# Side-chain requirements of a nanobody interface with RimM

A surface that mixes exposed hydrocarbon with charged groups poses a chemical problem: a binder must cover the nonpolar parts closely without stranding a charge away from water. The site examined here is of this kind, with aliphatic side chains on β-strands and aromatic and acidic residues in neighbouring loops. It belongs to RimM, a ribosome maturation factor from Pseudomonadota.

Target sequence: MAERGQSSSAEGGASSQLVVVGRILGVHGVKGWVKVYSYTDPMVNLQQYQPWHLKQGALNSGGSSAAGTWKPVKVTGFRPQGKGLIAQLEGVSDREAAAALVGQDIGVPADLLPQSGQGEYYWRDLIGLRVKHVNGMDLGSVTRMVETGANDVVVVRGDRNSLDRRERLIPWLPEDVITAISLEDGEMTVDWDPDF

Starting nanobody (VHH): QVQLVESGGGLVQAGGSLRLSCAASGSILSMLILGWYRQAPGKERELVAAIIGPRGTTYYADSVKGRFTISRDNAKNTVYLQMNSLKPEDTAVYYCAAFEESTIRDYWGQGTQVTVSS

This is the structural model for those sequences.
């Protein structure tokens, strides 16, 4: 789990943690629109979770306050475009300004996000879930997620209580591979070849 | 349907290097996961390294970090595993594998033997 810059001492400022729900992938056009990837399901739900905050992504990862500080941004346009999503952001009006945002994560306050049972799952809620195969085999627990720019991948590590101690890369493909999630029971069920 | 064919295995002394190649019969850009696995005698098959997603995020098992490098050549539809500073415990059959998300299918090569002598 990446370290978060939570303040444990600030009463009024500590209640709202930001959760990564998307990423800026590229530039669209010449008037400052950006292509975005949404981790929400359906993907267009990213629009309703506002305000957005931007932070330098993997290229500038780390605990540095300057590089890891979320900055609020106002969304002034959002729509599907072809197979993807595009957004317009206040103050981002040309290609050069849009290009400077590529690779940044999109975060929203955690309290805006729905709880389990709405078909949307946040990466923080998946870490630590016990992973069971549909046939009952225990595969271990979720240790992290890998961002791919497409469907993400769950890293599952076995332990002394599972089938074996292997690490597995299991695609985040709801219904096809990830067949059930119970946050209440702390479990994730997968239909996945245990030898992969 | 994609076929994966490994090559480059063989016998090498400890401290040596080998480069494994995995030629795919189709585009590797359609694969969400491109990986190298190994299975030593008496052990379970284990994931060694992978390239994940279109951005090419790499994964390495702790036992090989800093010694092995996975890479790909998209024009040749080939995945490589550069293995440096080889140890006897790296002795195994090495398998190339891929997962194609659009079809929900995994593909495996036949394996290539790597033997590291002391």

All structures are predicted, and every judgement of binding is computed from them rather than measured. Numbering is sequential along each chain and follows no antibody scheme. Residues numbered above 118 belong to the target, and lower numbers belong to the binder unless stated otherwise. Each candidate is made from, and compared with, the best design so far, called the reference.

## 1. Ile52→Thr

The change Ile52→Thr, in CDR2, is expected to hurt binding severely. In the reference, Ile52 rests against the target's Val146, Thr148, Val153 and Leu169, whereas the candidate cannot be placed reliably. Threonine keeps the β-branch but is shorter and carries a hydroxyl, so it probably covers this largely nonpolar patch badly.

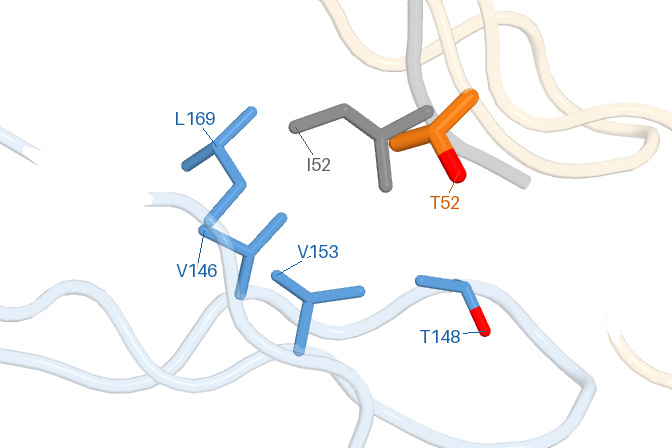
Ile52→Thr overlaid on the reference pose beside Val146, Thr148, Val153 and Leu169, with the old side chain gray, the new one orange and target residues blue. Only one of the repeated predictions is pictured each time, with dashes for its possible hydrogen bonds; the text goes by what most predictions agree on, which may be fewer bonds.

## 2. Phe99→His

With Phe99→His in CDR3, the candidate is a poorer predicted binder. Phenylalanine lies against Pro171, Leu173, Trp192 and Phe196. Histidine loses Leu173, and new contacts from Arg55 to Glu147 and from Ala97 to Phe196 do not compensate. A smaller, more polar ring seems less suited to this hydrophobic cluster.

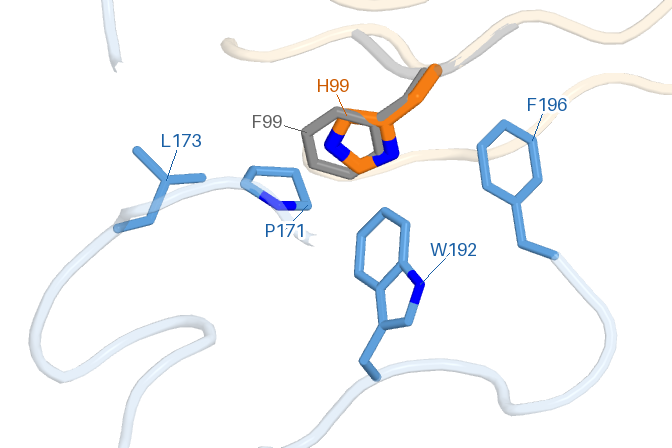
Phe99→His with the target's Pro171, Leu173, Trp192 and Phe196.

## 3. Ile33→Tyr and Phe99→Met

Together, Ile33→Tyr and Phe99→Met give a much poorer predicted binder. Ile33, in CDR1, touches Val153, Leu169, Pro171 and Phe196, bridging the patches covered by Ile52 and Phe99. The candidate has no dependable modelled pose. Tyrosine may crowd the centre and methionine lacks a flat aromatic face, but their effects cannot be separated.

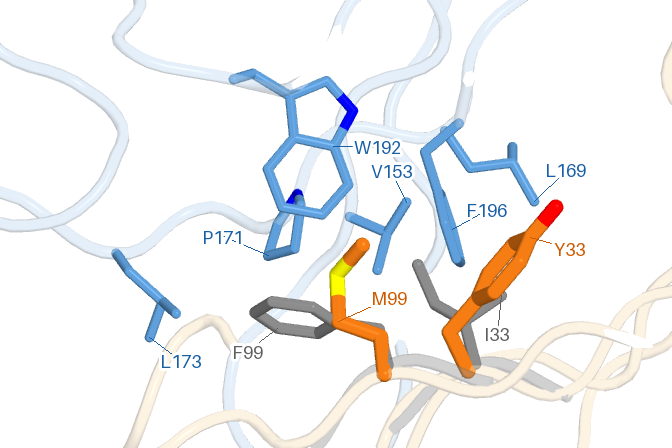
Ile33→Tyr and Phe99→Met overlaid on the reference pose near Val153, Leu169, Pro171, Leu173, Trp192 and Phe196.

## 4. Ile52→Phe and Ala97→Glu

Combining Ile52→Phe with Ala97→Glu is expected to hurt greatly. The modelled complex is too uncertain to interpret. A phenyl ring may be too bulky for the space beside Val146 and Val153. Equally, glutamate puts a charge where Ala97, in CDR3, only grazes the nonpolar ring of Phe196.

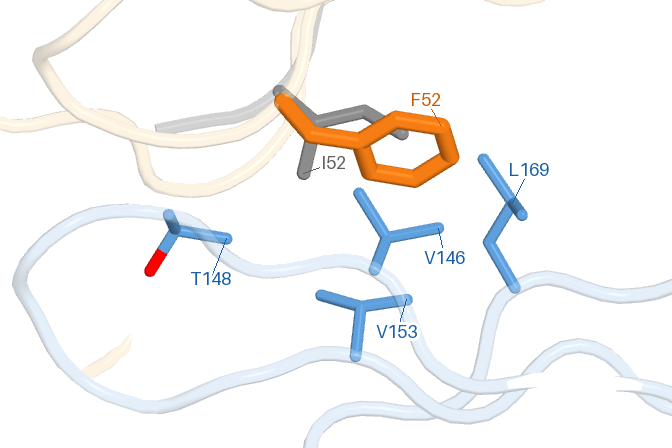
Ile52→Phe overlaid on the reference pose among Val146, Thr148, Val153 and Leu169.

## 5. Ile33→Met and Glu101→His

The candidate carrying Ile33→Met and Glu101→His is a far poorer predicted binder. The changes replace a compact, branched residue at the centre with a flexible one and remove the CDR3 glutamate that hydrogen-bonds to Asn151. No trustworthy pose emerges to show which matters more.

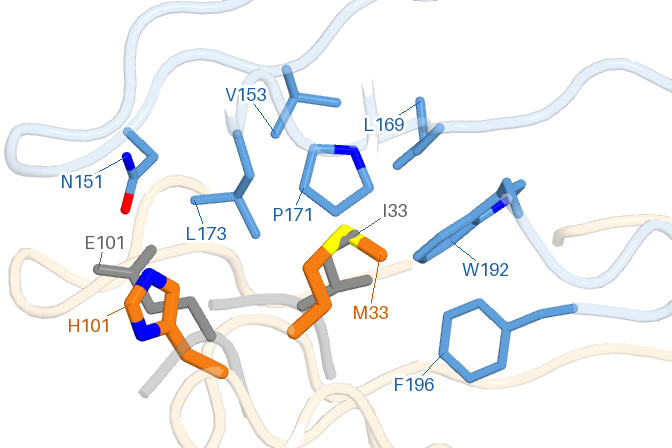
Ile33→Met and Glu101→His with the target's Asn151, Val153, Leu169, Pro171, Leu173, Trp192 and Phe196.

## 6. Gly53→Ile and Thr57→Asn

The CDR2 changes Gly53→Ile and Thr57→Asn leave predicted binding about level, and neither is kept. Position 53 trades a faint contact with Thr148 for one with Asn151. Asn57 meets Thr148, giving up threonine's contact with Val146 and its hydrogen bond to the Glu147 backbone.

Elsewhere, Glu44 gains Arg166, Tyr59 gains Leu169 and Glu101 gains Leu173, while Leu32 loses Val153 and Ile52 loses Leu169. These shifts may roughly cancel.

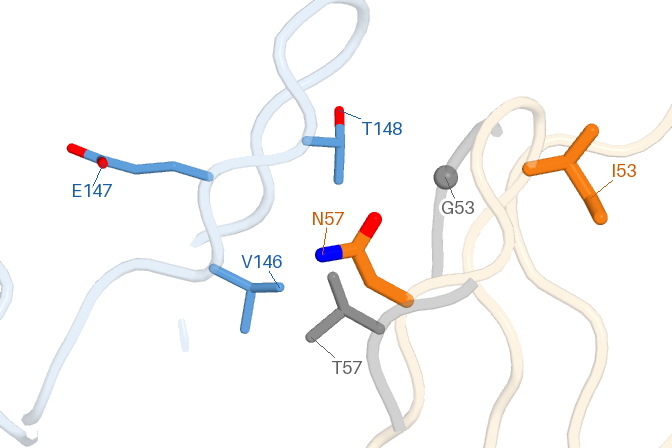
Gly53→Ile and Thr57→Asn beside the target's Val146, Glu147 and Thr148.

## 7. Thr57→Tyr and Phe99→Arg

Pairing Thr57→Tyr with Phe99→Arg is expected to hurt considerably. Tyr57 keeps Val146 but lacks the bond to Glu147, and Arg99 keeps Trp192 and Phe196 but leaves Pro171 and Leu173. Leu32 also loses Val153, while Tyr59 gains Leu169. Since the previous candidate lost the Glu147 bond without evident cost, the charge in the hydrophobic cluster is the likelier cause, though it is not tested alone.

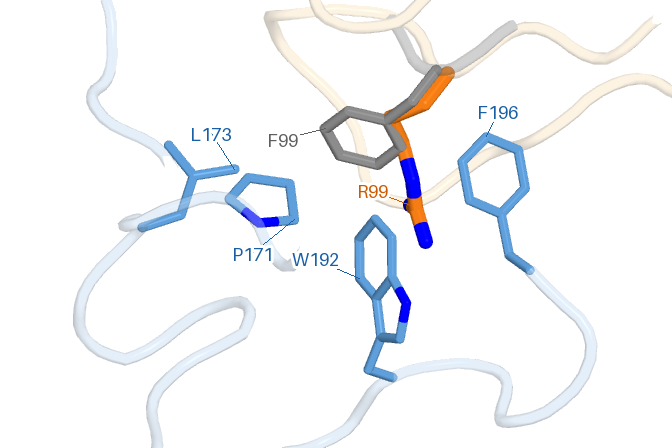
Phe99→Arg with the target's Pro171, Leu173, Trp192 and Phe196.

## 8. Leu32→Phe and Pro54→Gly

A much poorer predicted binder results from Leu32→Phe and Pro54→Gly. In the reference, Leu32 of CDR1 covers Val153 and Pro171, and Pro54 of CDR2 sits against the loop from Thr148 to Ala150. The candidate adopts another pose, with Phe32 against the target's Gly26 and Gly54 making no lasting contact. Added bulk at 32 or a more flexible CDR2 could each disfavour the original fit.

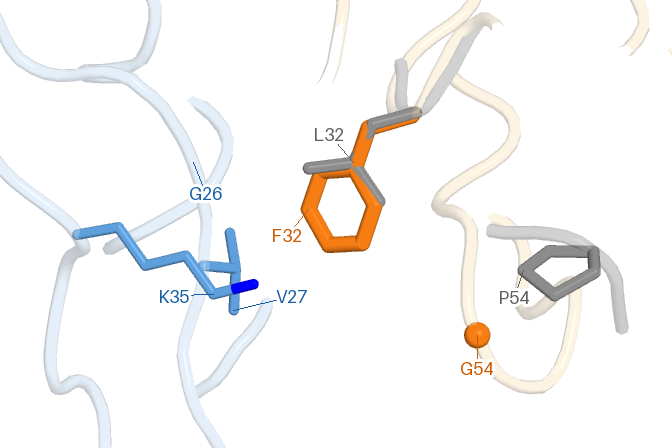
Leu32→Phe and Pro54→Gly near the target's Gly26, Val27 and Lys35, with the reference binder overlaid on the candidate's pose.

## 9. Ile52→Val and Ala97→Gly

Introducing Ile52→Val and Ala97→Gly is expected to hurt. Each removes a single carbon, yet the pose shifts. Val52 leaves its patch and only brushes the target's Leu25 and Val102, and Gly97 has no consistent partner. Thr57 loses Val146 and Glu147, and Glu44 moves away from the like-charged Asp164. The centre appears sensitive to lost volume, although either change could be responsible.

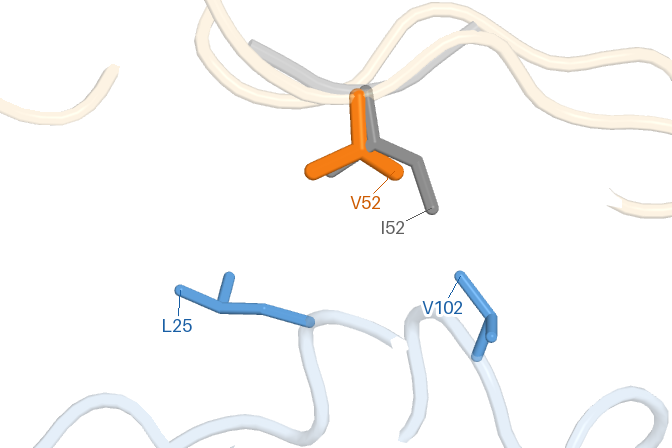
Ile52→Val near the target's Leu25 and Val102, with the reference binder overlaid on the candidate's pose.

## 10. Tyr59→Arg

On its own, Tyr59→Arg in CDR2 makes a far poorer predicted binder. Tyr59 hydrogen-bonds to Glu167, with which arginine could in principle form a salt bridge, but the candidate finds no reliable pose. The target's Arg144 and Arg157 are nearby and may repel another positive charge.

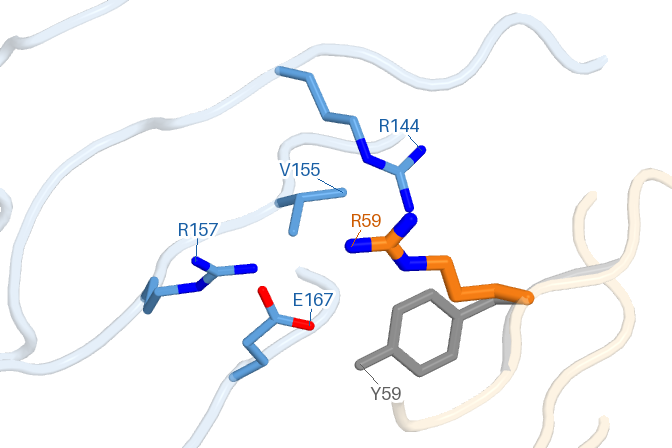
Tyr59→Arg overlaid on the reference pose near Arg144, Val155, Arg157 and Glu167.

## 11. Phe99→Glu and Ile104→Gly

The CDR3 changes Phe99→Glu and Ile104→Gly are expected to hurt badly. They put a carboxylate in place of the ring beside Trp192 and Phe196 and remove the side chain that leans on Asp176. The resulting pose is uncertain. Burying a charge would be costly, but the loss of Ile104 may also contribute.

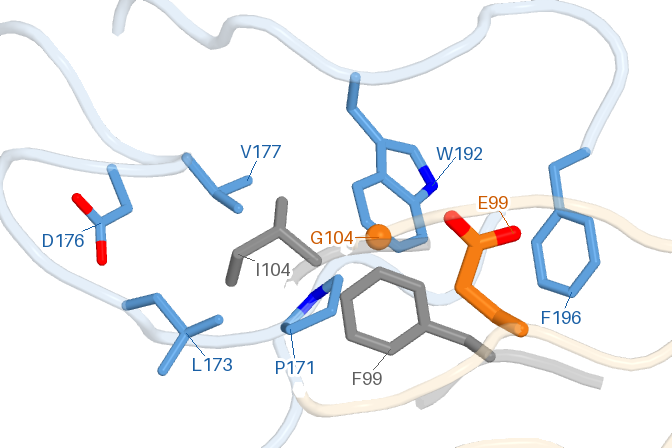
Phe99→Glu and Ile104→Gly with the target's Pro171, Leu173, Asp176, Val177, Trp192 and Phe196.

## 12. Tyr59→Ile

Tyr59→Ile is expected to make little difference and is not retained. The hydrogen bond to Glu167 gives way to glancing contacts with Arg144, Val146, Val155, Glu167 and Leu169, and Thr57 loses its bond to Glu147. The tyrosine hydroxyl therefore seems dispensable, which suggests that arginine's predicted penalty comes from more than its removal.

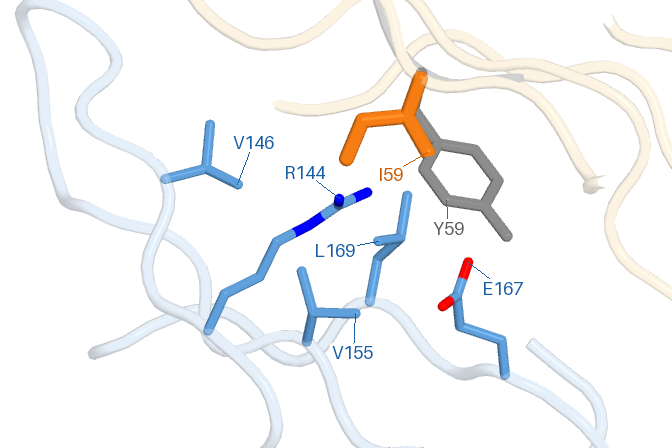
Tyr59→Ile among the target's Arg144, Val146, Val155, Glu167 and Leu169.

## 13. Ile52→Leu and Tyr59→Phe

With Ile52→Leu and Tyr59→Phe, the candidate is a much poorer predicted binder. Both changes are conservative, yet no credible pose is obtained. Because position 59 can do without its hydroxyl, suspicion falls on Leu52, whose different branching may fit poorly against Val146, Val153 and Leu169. An effect of Phe59 cannot be excluded.

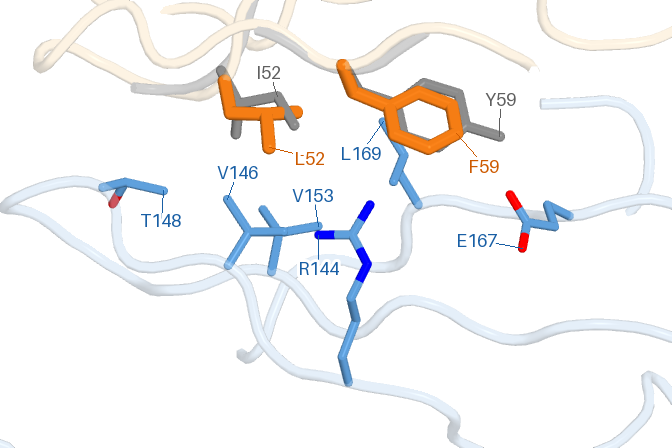
Ile52→Leu and Tyr59→Phe overlaid on the reference pose near Arg144, Val146, Thr148, Val153, Glu167 and Leu169.

## 14. Glu101→Ser and Asp106→Ile

The CDR3 changes Glu101→Ser and Asp106→Ile are expected to help, and this candidate becomes the reference. Asp106 touches Phe196 but lies close to the like-charged Asp193, whereas Ile106 contacts both and reaches Trp192. Ser101 exchanges the hydrogen bond to Asn151 for light contact with Asn151 and Leu173. Ala97 settles against Phe196, and Ile33 loses Pro171.

Removing acids near an acidic region while adding nonpolar surface plausibly explains the gain, though neither change can be credited alone.

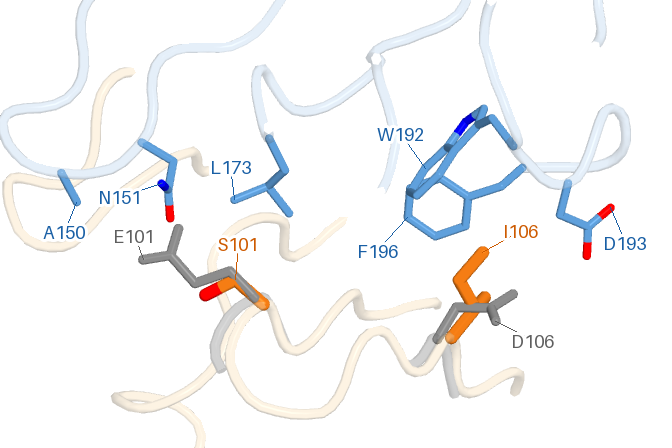
Glu101→Ser and Asp106→Ile with the target's Ala150, Asn151, Leu173, Trp192, Asp193 and Phe196.

## 15. Ile106→Lys

Ile106→Lys gives a comparable predicted binder, so isoleucine stays. Lysine forms a salt bridge with Asp193 and still touches Phe196, but loses Trp192, while Ile33 loses Val153. An ion pair apparently offsets the lost nonpolar contact without surpassing it.

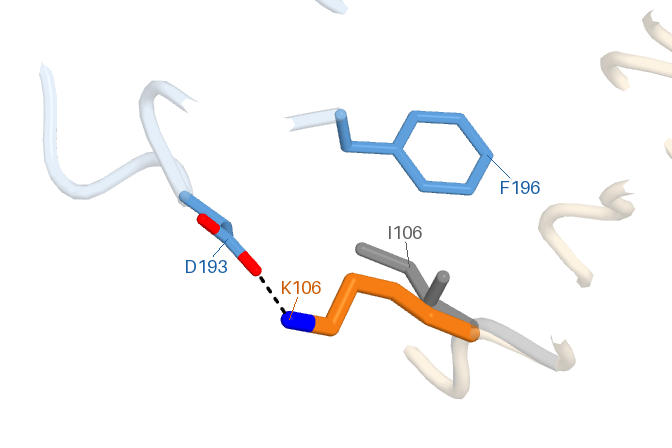
Ile106→Lys beside Asp193 and Phe196, with the reference binder overlaid on the candidate's pose.

## 16. Tyr59→Leu

Tyr59→Leu yields a better predicted binder and is carried forward. In the current reference, tyrosine hydrogen-bonds to Glu167 and lies against both it and Leu169. Leucine keeps only Leu169, so the contacts alone do not explain the gain. Its shape may suit this spot better than that of isoleucine, although the two were tested in different backgrounds.

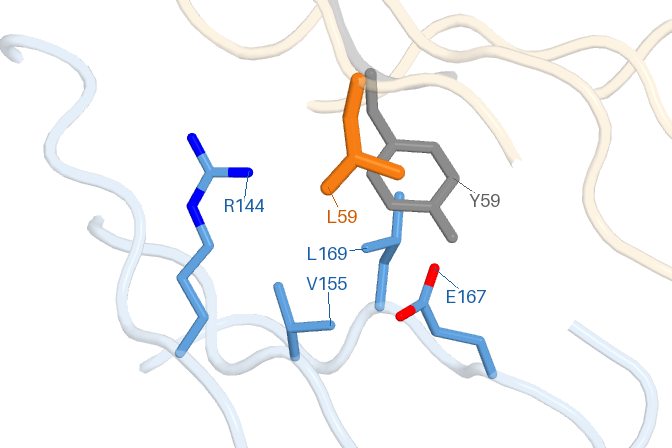
Tyr59→Leu with the target's Arg144, Val155, Glu167 and Leu169.

## 17. Arg55→Glu and Thr57→Ile

The CDR2 pair Arg55→Glu and Thr57→Ile is expected to help, and both are adopted. Glu55 preserves arginine's contact with Thr148 and adds a hydrogen bond to the Gly149 backbone. Ile57 meets Val146 as threonine does, but with a wholly nonpolar side chain. Leu32 and Pro54 lose contact with Thr148. The new bond, better coverage of Val146, or both may account for the improvement.

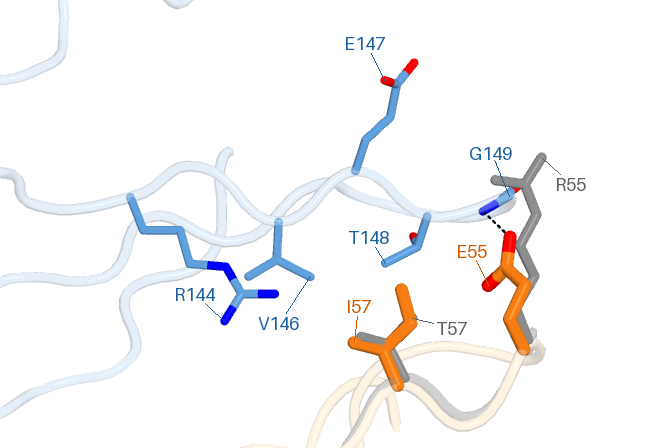
Arg55→Glu and Thr57→Ile with the target's Arg144, Val146, Glu147, Thr148 and Gly149.

## The final design and what the site favours

Candidate 17 is the best overall and a far better predicted binder than the start. It carries Arg55→Glu, Thr57→Ile, Tyr59→Leu, Glu101→Ser and Asp106→Ile. In its confidently modelled interface, Ser101 hydrogen-bonds to Asn151 and framework Asp62 forms a salt bridge with Arg157. Leu59 shows no clear contact there, so its role remains uncertain.

Final sequence: QVQLVESGGGLVQAGGSLRLSCAASGSILSMLILGWYRQAPGKERELVAAIIGPEGITLYADSVKGRFTISRDNAKNTVYLQMNSLKPEDTAVYYCAAFESSTIRIYWGQGTQVTVSS

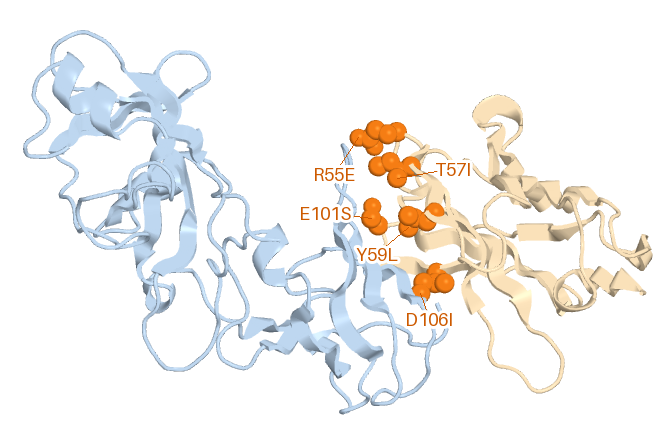
The final complex, with the target pale blue, the binder pale orange and side chains that differ from the start as orange spheres.

The predictions favour a closely fitted hydrophobic centre: isoleucine at 52 against Val146, Val153 and Leu169, isoleucine at 33 reaching towards Phe196, and phenylalanine at 99 against Pro171, Leu173, Trp192 and Phe196. Every candidate altering these positions is a poorer predicted binder, although only 52 and 99 are tested singly. Leu32, Pro54, Ala97 and Ile104 are worth keeping on weaker evidence from paired changes. The untested framework residues Tyr37 and Trp108 help enclose Phe196, and Leu47 covers Leu169.

The predicted gains lie around this centre. They favour leucine at 59, glutamate at 55 together with isoleucine at 57, and serine at 101 together with isoleucine at 106, where lysine does about as well. The models argue against polar, charged or differently shaped residues in the centre, against arginine at 59 near Arg144 and Arg157, and probably against an acid at 106 facing Asp193.